Designing a Minibinder Against an Enterococcus MazF Toxin

The target is a MazF-family toxin from Enterococcus, the toxic partner in a toxin-antitoxin system. Its binding site combines helices, strands and loops, and offers hydrophobic side chains, charged groups and exposed backbone. The binder is a 64-residue minibinder with two helices joined by a loop.

Target sequence: MDKPKEFPKQGDIITINFNPSAGREIQKRRPALVVSTDNYNLVTGLVAVCPITSTKKEHFIPLNENHQIKGYVNALQVKTLDYKARHWKKIEKATLSELGQVAQTINMIFSFDTLLGE

Starting binder sequence: SSKEERLKLLMQGFSQFVSYASNALKFIEKNLGSEDAKEDAKELAENTKENLEVFAKAFKKVLQ

Predicted structure:
């Protein structure tokens, strides 16, 4: 029997292991914003994320104070990850405004389901 | 068809990542001081290498 497959969705704020694993290394989950589209994530088994850091820099995008995850989105370090091979968990969703600011900052081409209308 | 769709999306994602990396490098060079720009550019280069390795592995898997 096939079970429904849970996967990261665009705009999700997740925790996920960033480093590759050989099964012997301690892996630390870190917060990240999912910027790749749902269809891309579902079909490829990959996800593109921006790390969320506590370090404040002028060019980072601050998360709204209402979020459970506090910090700043680093849109200059997009990471492509195999989420099927990693421990990850959805925490909450970013606002559309936050996603838009991330996209504008890095001139991102990844489609949002609602923005590109494909 | 599933293999073809997966390959198409991987190619799109790769192309988008390459464009992103170029724009991120331009942003770092334009907006940061020389010492901060050097460190951030080094991090971007290492991050870019890691991304390309993930894409390469994914392409190999879908083409098997």
């Amino acid at each position: 029997m096939d079970k429904p497959k849970e996967f990261p969705k665009q705009g999700d704020i997740i925790t996920i292991n960033f480093n590759p694993s050989a099964g012997r290394e301690i892996q630390k989950r870190r917060p990240a914003l999912v910027v790749s589209t749902d269809n891309y994530n579902l079909v490829t088994g990959l996800v593109a994320v921006c790390p969320i850091t506590s370090t404040k820099k002028e060019h980072f995008i601050p998360l709204n104070e209402n979020h459970q995850i506090k910090g700043y989105v680093n849109a200059l370090q997009v990471k492509t990850l195999d989420y099927k091979a990693r421990h990850w968990k959805k925490i909450e969703k970013a606002t559309l405004s936050e996603l838009g600011q991330v996209a504008q900052t890095i001139n991102m081409i990844f489609s949002f389901d609602t923005l590109l209308g494909e | 068809s599933s293999k073809e769709e997966r390959l198409k999306l991987l190619m799109q994602g790769f192309s988008q990542f390459v464009s992103y990396a170029s724009n991120a490098l331009k942003f770092i060079e334009k907006n940061l001081g020389s010492e901060d720009a050097k460190e951030d550019a080094k991090e971007l280069a290492e991050n870019t290498k890691e991304n390309l390795e993930v894409f390469a592995k994914a392409f190999k898997k879908v083409l098997q």

In the starting model, the binder's first helix lays E5, R6, L9 and L10 against a patch made of target Y40, V43, T44 and L46. Farther along, binder Y20 and F27 meet the region around the target's A75 to V78 loop. The second helix runs past target K57 and the strand holding K79 and T80.

Every structure and outcome here reflects how a predictive model sees the interface, and none comes from an experiment. Each round edits the best design so far, called the reference, and is compared with it. Edits always refer to binder residues.

Round 1 makes R6M+L9F+Y20N+N51R, and the result is predicted to bind far more weakly. The model cannot place this binder with confidence, so there are no new contacts to read. In the reference, binder R6 hydrogen-bonds to the backbone of target V43, L9 rests on target Y40 and V43, and Y20 and N51 hydrogen-bond along the target backbone between A75 and T80. Several attachment points change at once, and the blame cannot be divided.

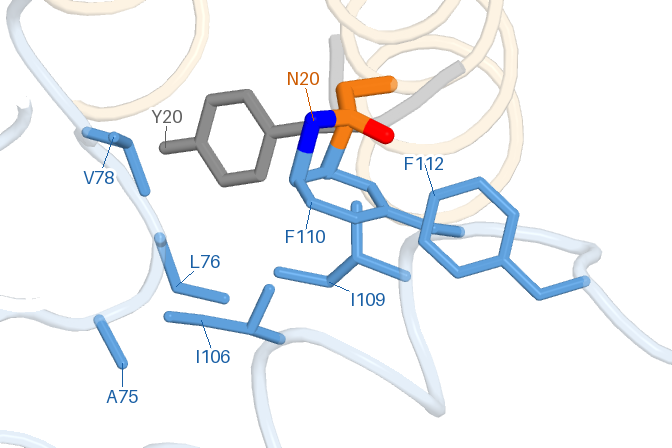
Y20N is shown near target A75, L76, V78 and I106, with the old side chain gray, the new one orange and target residues blue. Dashes in these pictures mark polar contacts in a single prediction; the text follows the consensus of the predictions, so the two can differ.

Round 2 tries E53Q, which leaves predicted binding about the same. Neither side chain at this second-helix position keeps a contact with the target, so removing the charge probably matters little. Binder Y20 picks up a contact with target F110, with no evident benefit. The starting design remains the reference.

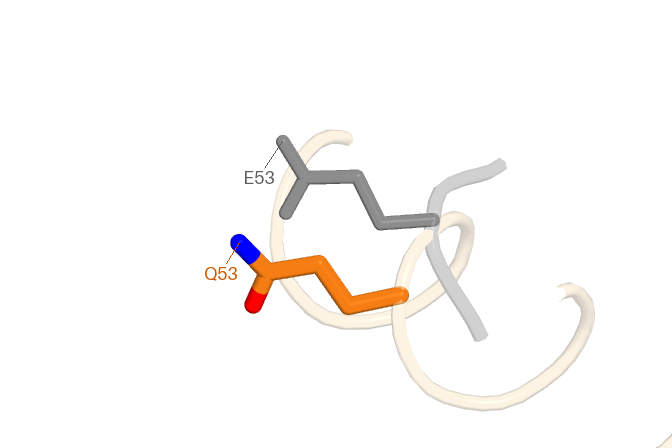
E53Q is shown with no target residue near enough to draw.

Round 3, Y20K, gives a predicted loss. The tyrosine hydrogen-bonds to the backbone of target A75, L76, Q77 and V78 while nestling against L76, V78 and I106. Lysine touches only target F110, and a new contact between binder N23 and target I109 does not compensate. The site seems to suit a rigid ring with a polar tip, which can cover hydrophobic side chains and satisfy backbone groups together.

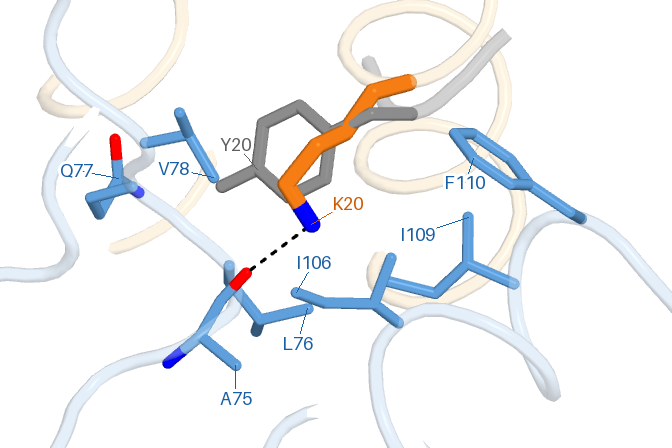
Y20K is shown beside target A75 to V78, I106, I109 and F110.

Round 4 makes V54E, and predicted binding is essentially unchanged. Valine sits against target L46 and T80. Glutamate gives up L46 but touches target T80 and L81, hydrogen-bonds to the backbone of D82 and forms a salt bridge with R86. Binder K61 also pairs with target D82, while binder R6 loses its hydrogen bond. The polar contacts may simply offset what is surrendered, and the edit is not kept.

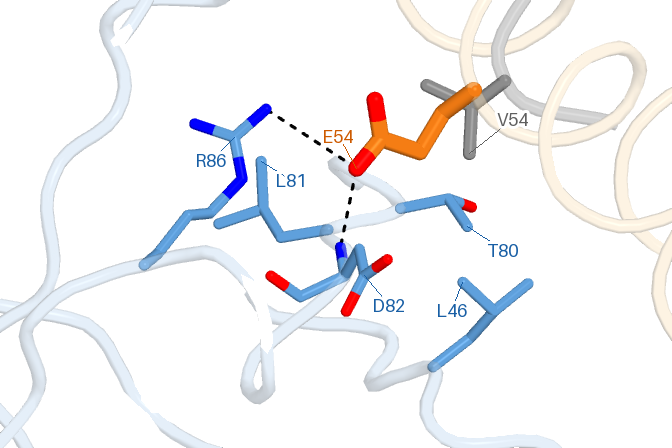
V54E is shown with target L46, T80, L81, D82 and R86.

With D40Q in round 5, the binder is predicted to bind more tightly. The aspartate, on the second helix, forms a salt bridge with target K57. Glutamine instead hydrogen-bonds to target Q77, through both its side chain and its backbone. A longer, neutral amide that can donate and accept hydrogen bonds appears to suit this loop better than a short acid. The D40Q design becomes the reference.

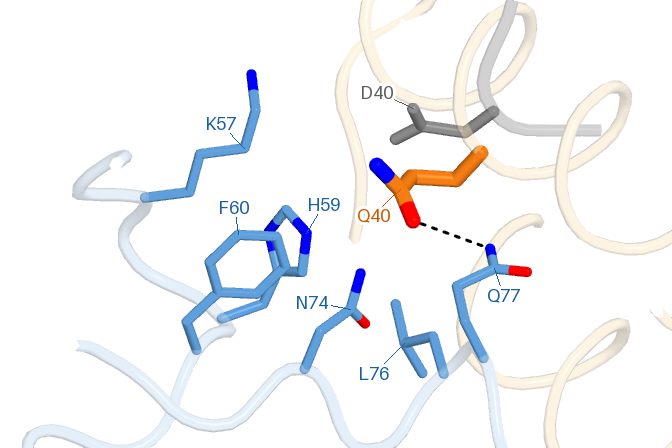
D40Q is shown among target K57, H59, F60, N74, L76 and Q77.

Round 6 tests F27Q and brings a predicted loss. The phenylalanine, late in the first helix, lies against target H59, L76 and T105, whereas glutamine holds no lasting contact. The likely cost is the broad nonpolar face that covered this surface.

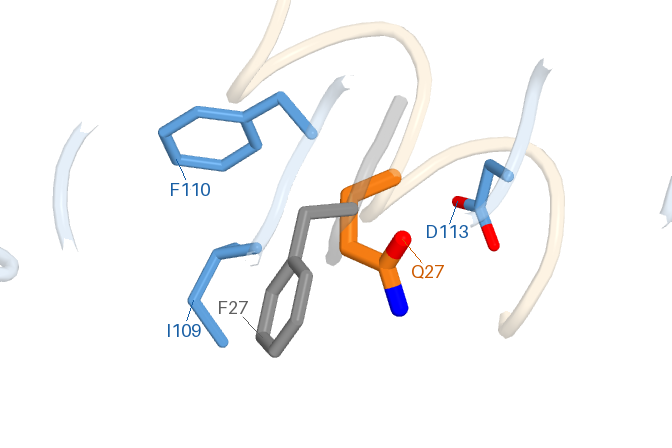
F27Q is shown near target I109, F110 and D113, with the old binder laid onto the new pose.

In round 7, Q40L produces a large predicted loss. The hydrogen bonds to target Q77 disappear, and leucine finds nothing in their place. Although similar to glutamine in size, it has no polar side-chain atoms. Together with round 5, this suggests that the position needs a well-placed hydrogen-bonding group.

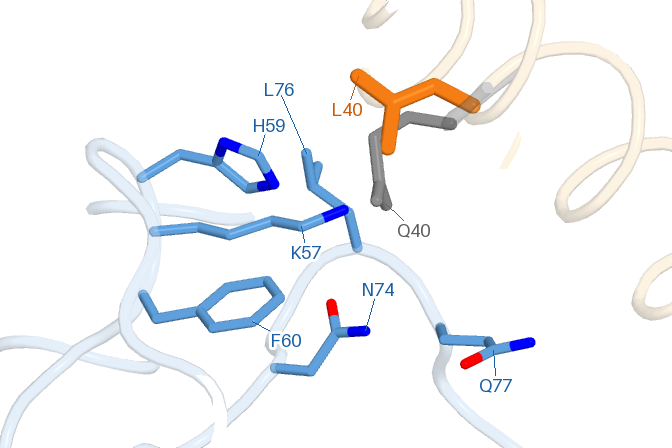
Q40L is shown with target K57, N74, L76 and Q77.

Round 8 combines L9F+L10V+I28F+D36Y, with no clear change in predicted binding. Binder F9 adds target N39 to the old contacts with Y40 and V43, while the shorter V10 keeps target T44 but loses L46. Binder F28 meets target L76 more fully than isoleucine does. Binder Y36 trades a salt bridge with target K57 for contact with K57, E58 and L76 and a hydrogen bond to the E58 backbone. Binder Y20 shifts, and F27 leaves target L76. Gains and losses may cancel, and the reference stands.

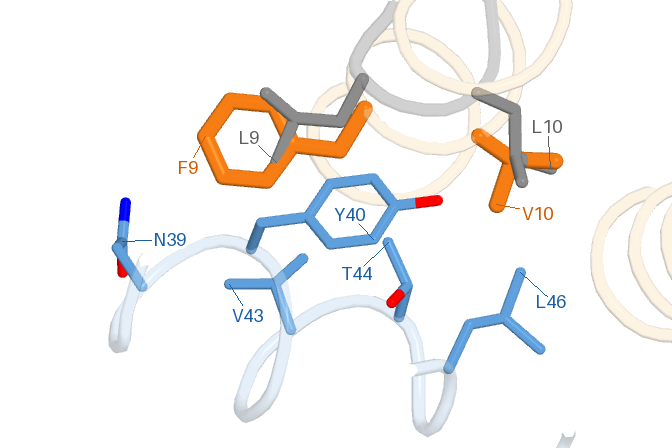
L9F and L10V are shown against target N39, Y40, V43, T44 and L46.

Round 9, L9M+F27L+N47L+F55M, is predicted to bind much more weakly. The methionines preserve the old contacts, with target Y40 and V43 at binder position 9 and target T80 at position 55. Binder L27 retains only target H59. Binder L47 lies along target Q77 to K79 but lacks the asparagine's hydrogen bonds to K79 and the V78 backbone, and binder L10 slips off target L46. Positions 27 and 47 are plausible culprits, though neither is isolated here.

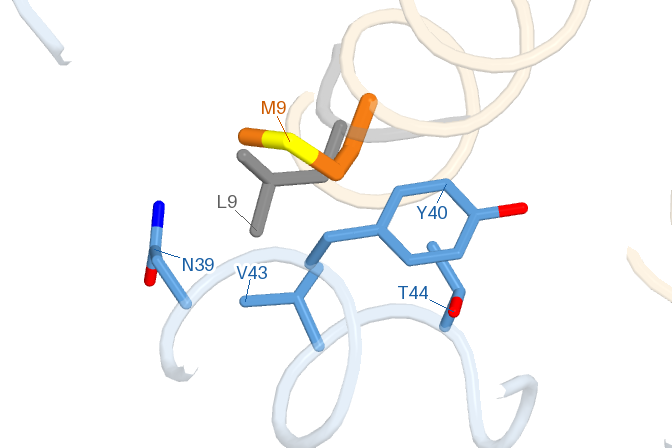
L9M is shown beside target N39, Y40, V43 and T44.

Round 10 introduces L10Q+G13A+F17W+E39A, for a large predicted loss. Binder A13 and W17 make fuller contact with target Y40 and V78, respectively, than the residues they replace. However, binder Q10 loses target L46, A39 cannot form the glutamate's salt bridge with target K57, and N51 loses its hold on target V78 and K79. Added bulk on the first helix apparently does not make up for the rest.

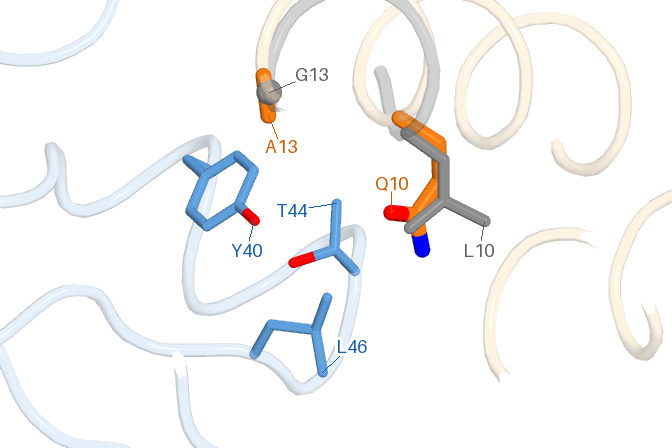
L10Q and G13A are shown with target Y40, T44 and L46.

The single edit N47M in round 11 causes a steep predicted loss. Methionine rests against target Q77 and V78 but replaces neither the hydrogen bond to the V78 backbone nor that to K79. As with leucine in round 9, a nonpolar side chain touches the target yet probably leaves its polar groups covered and without partners.

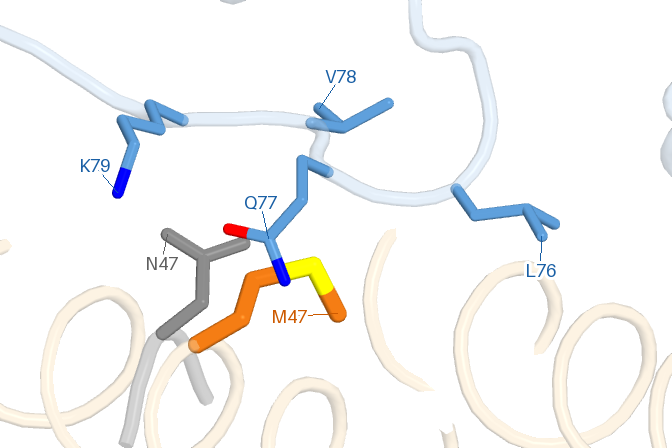
N47M is shown alongside target L76, Q77, V78 and K79.

Round 12 applies L10I+D36G+L44M+K61R, and the design is predicted to bind more weakly. Binder I10 loses target L46, and G36 gives up the salt bridge with target K57. Binder M44 only grazes target L76, without the backbone hydrogen bond that L44 makes to target Q77. Binder Y20 also loses part of its grip. R61 gains a salt bridge with target D82, but its own effect cannot be separated from the others.

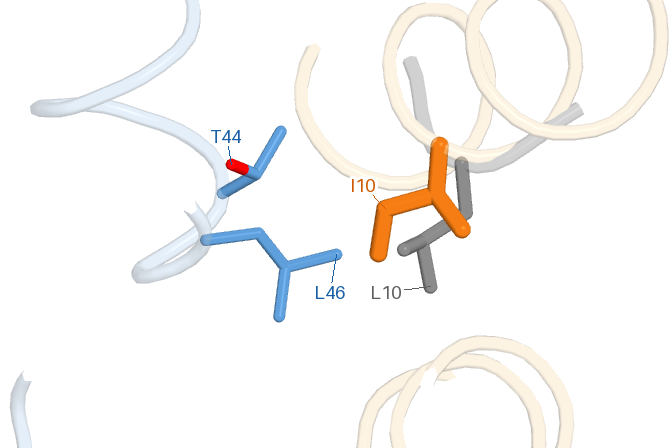
L10I is shown next to target T44 and L46.

Round 13, E5D+L32F+E39D+E43I, yields a predicted loss. In the binder's loop, F32 adds target L76 to the leucine's contact with H59, and binder I43 sits more closely against target Q77. Both shortened acids fall back: binder D5 just brushes target V43, and D39 no longer pairs with target K57. Keeping a charge may not be enough when the side chain loses reach.

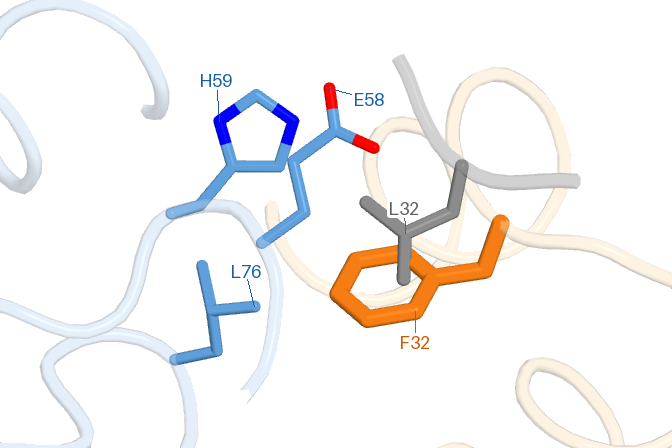
L32F is shown with target E58, H59 and L76.

For E5D+Q40N+L44M+A58W in round 14, the predicted loss is large. No reliable bound arrangement emerges, so contacts cannot explain the result. The edits shorten the binder residues facing target V43 and Q77, replace L44 beside Q77, and put a bulky ring where alanine skims target L46. Any of these could contribute.

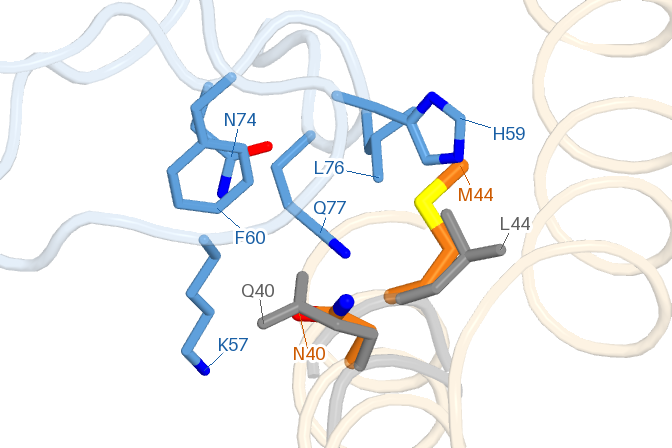
Q40N and L44M are shown near target K57, N74, L76 and Q77.

Round 15 makes A58P, which is predicted to bind far more weakly. Only a faint contact with target L46 is lost at this position, while binder Y20 moves from target I106 to I109. Such small changes hardly account for the outcome. Proline lacks the backbone amide hydrogen that a helix uses, so distortion of the second helix is a likelier cause.

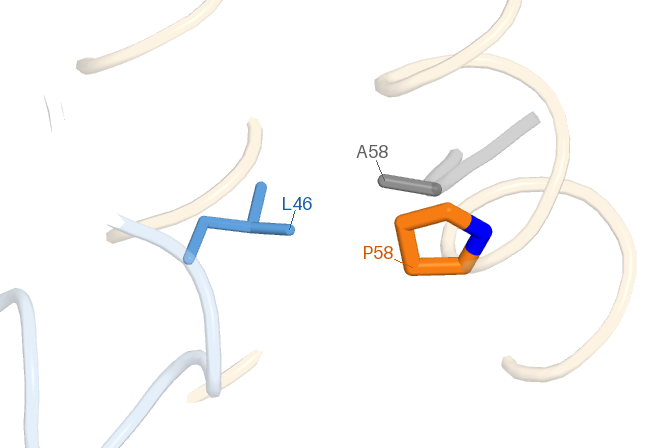
A58P is shown beside target L46.

L32S in round 16 leads to a predicted loss. The leucine leans on target H59, and the small, polar serine makes no steady contact. Although it sits in the connecting loop, this residue seems to supply useful hydrophobic cover.

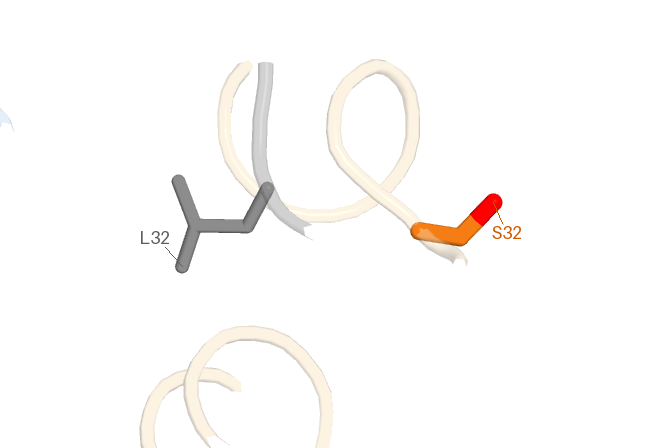
L32S is shown with the old binder laid onto the new pose and no target residue close enough to draw.

Round 17 makes S19A+N51S+V54E+K61R, a predicted gain. Binder A19 lightly touches target F110. S51 keeps contact with target T80 and its backbone but gives up the asparagine's contacts with V78 and K79. Binder E54 leaves target L46 and T80 for a salt bridge with R86, although it lies near the like-charged D82, and binder R61 pairs with that same D82. Elsewhere, binder Q40 adds a hydrogen bond to target N74, and N47 switches its hydrogen bonding to target Q77.

The arginine may ease the repulsion between the acids. Still, V54E alone was neutral on the starting design and K61R was part of a predicted loss, so credit belongs to the set. All four edits join D40Q in the new reference.

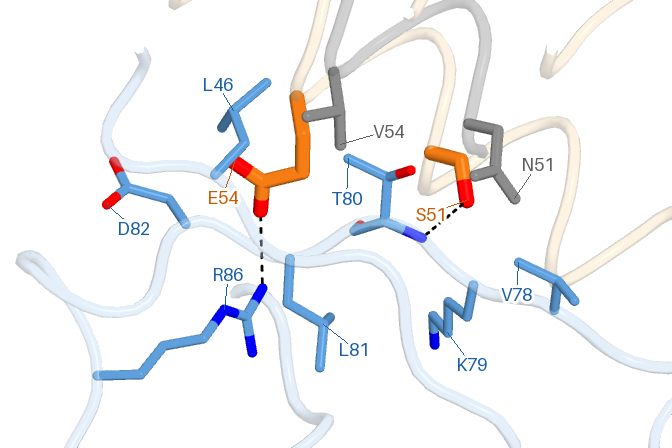
N51S and V54E are shown with target L46, K79, T80, D82 and R86.

Round 18, I28V+Q40W+E43I+F55V, brings a heavy predicted loss. Binder W40 lies against target F60 but abandons the hydrogen bonds to N74 and Q77, echoing round 7. The smaller valines withdraw, V28 from target L76 and V55 largely from target L46 and T80. Binder I43 keeps contact with target Q77, while D36 loses its salt bridge with target K57. Both polar and hydrophobic contacts suffer, so no single edit can be blamed.

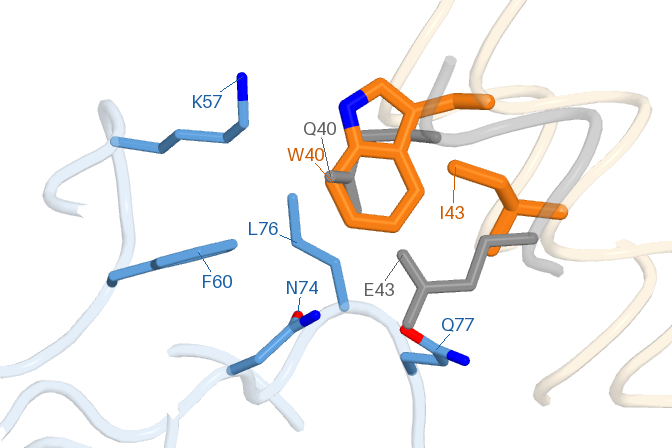
Q40W and E43I are shown among target K57, F60, N74, L76 and Q77.

Round 19 tries F17V+I28L+E43D+A58R, and binding is predicted to be much weaker. Binder V17 loses a slight contact with target V78, while L28 and D43 loosen against target L76 and Q77, respectively. Binder R58 gains hydrogen bonds to the backbone of target T44 and G45 and a salt bridge with D82. The contacts do not readily explain so large a loss, and the reference is retained.

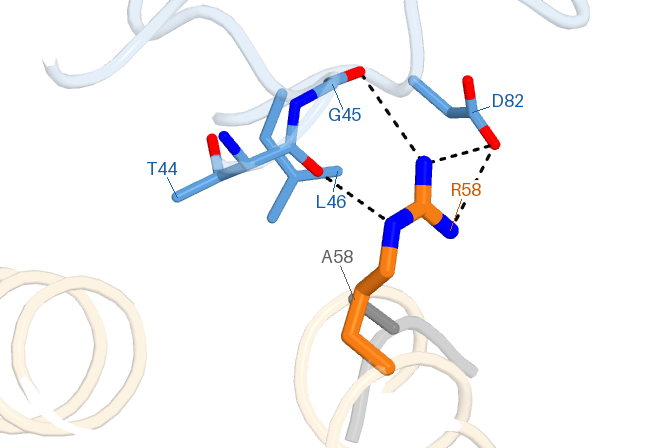
A58R is shown with target T44, G45, L46 and D82.

The best design overall comes from round 17 and carries S19A+D40Q+N51S+V54E+K61R. It has a confidently modelled interface and is predicted to bind far more tightly than the starting design.

Final binder sequence: SSKEERLKLLMQGFSQFVAYASNALKFIEKNLGSEDAKEQAKELAENTKESLEEFAKAFKRVLQ

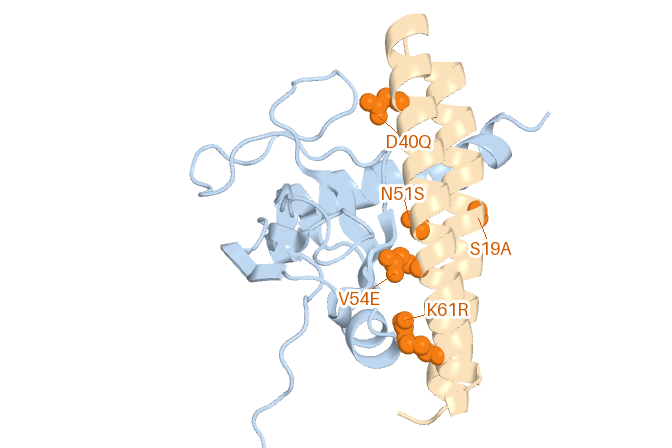
The final complex is shown with the target pale blue, the binder pale orange and the side chains that differ from the start as orange spheres.

For this target, the predictions favor a binder that hydrogen-bonds to the N74 to T80 stretch and covers the hydrophobic surface around it. The clearest preferences on the binder are tyrosine at 20 for the loop backbone, glutamine at 40 for target N74 and Q77, and asparagine at 47 near target Q77 to K79. Substantial nonpolar side chains, F27 and L32, are favored against target H59 and L76.

The evidence elsewhere comes mostly from combined edits. It supports keeping hydrophobic binder residues at 9, 10 and 55 for the patch around target V43 and L46, and at 28 for target L76. Acids at 36 and 39 complement target K57, and E54 with R61, alongside A19 and S51, suits the charged edge at target R86 and D82. The predictions disfavor nonpolar residues at binder positions 40 and 47, lysine at 20, polar replacements at 27 and 32, and proline within the second helix. A new contact or salt bridge is not enough by itself to signal tighter predicted binding, since what an edit gives up counts as well.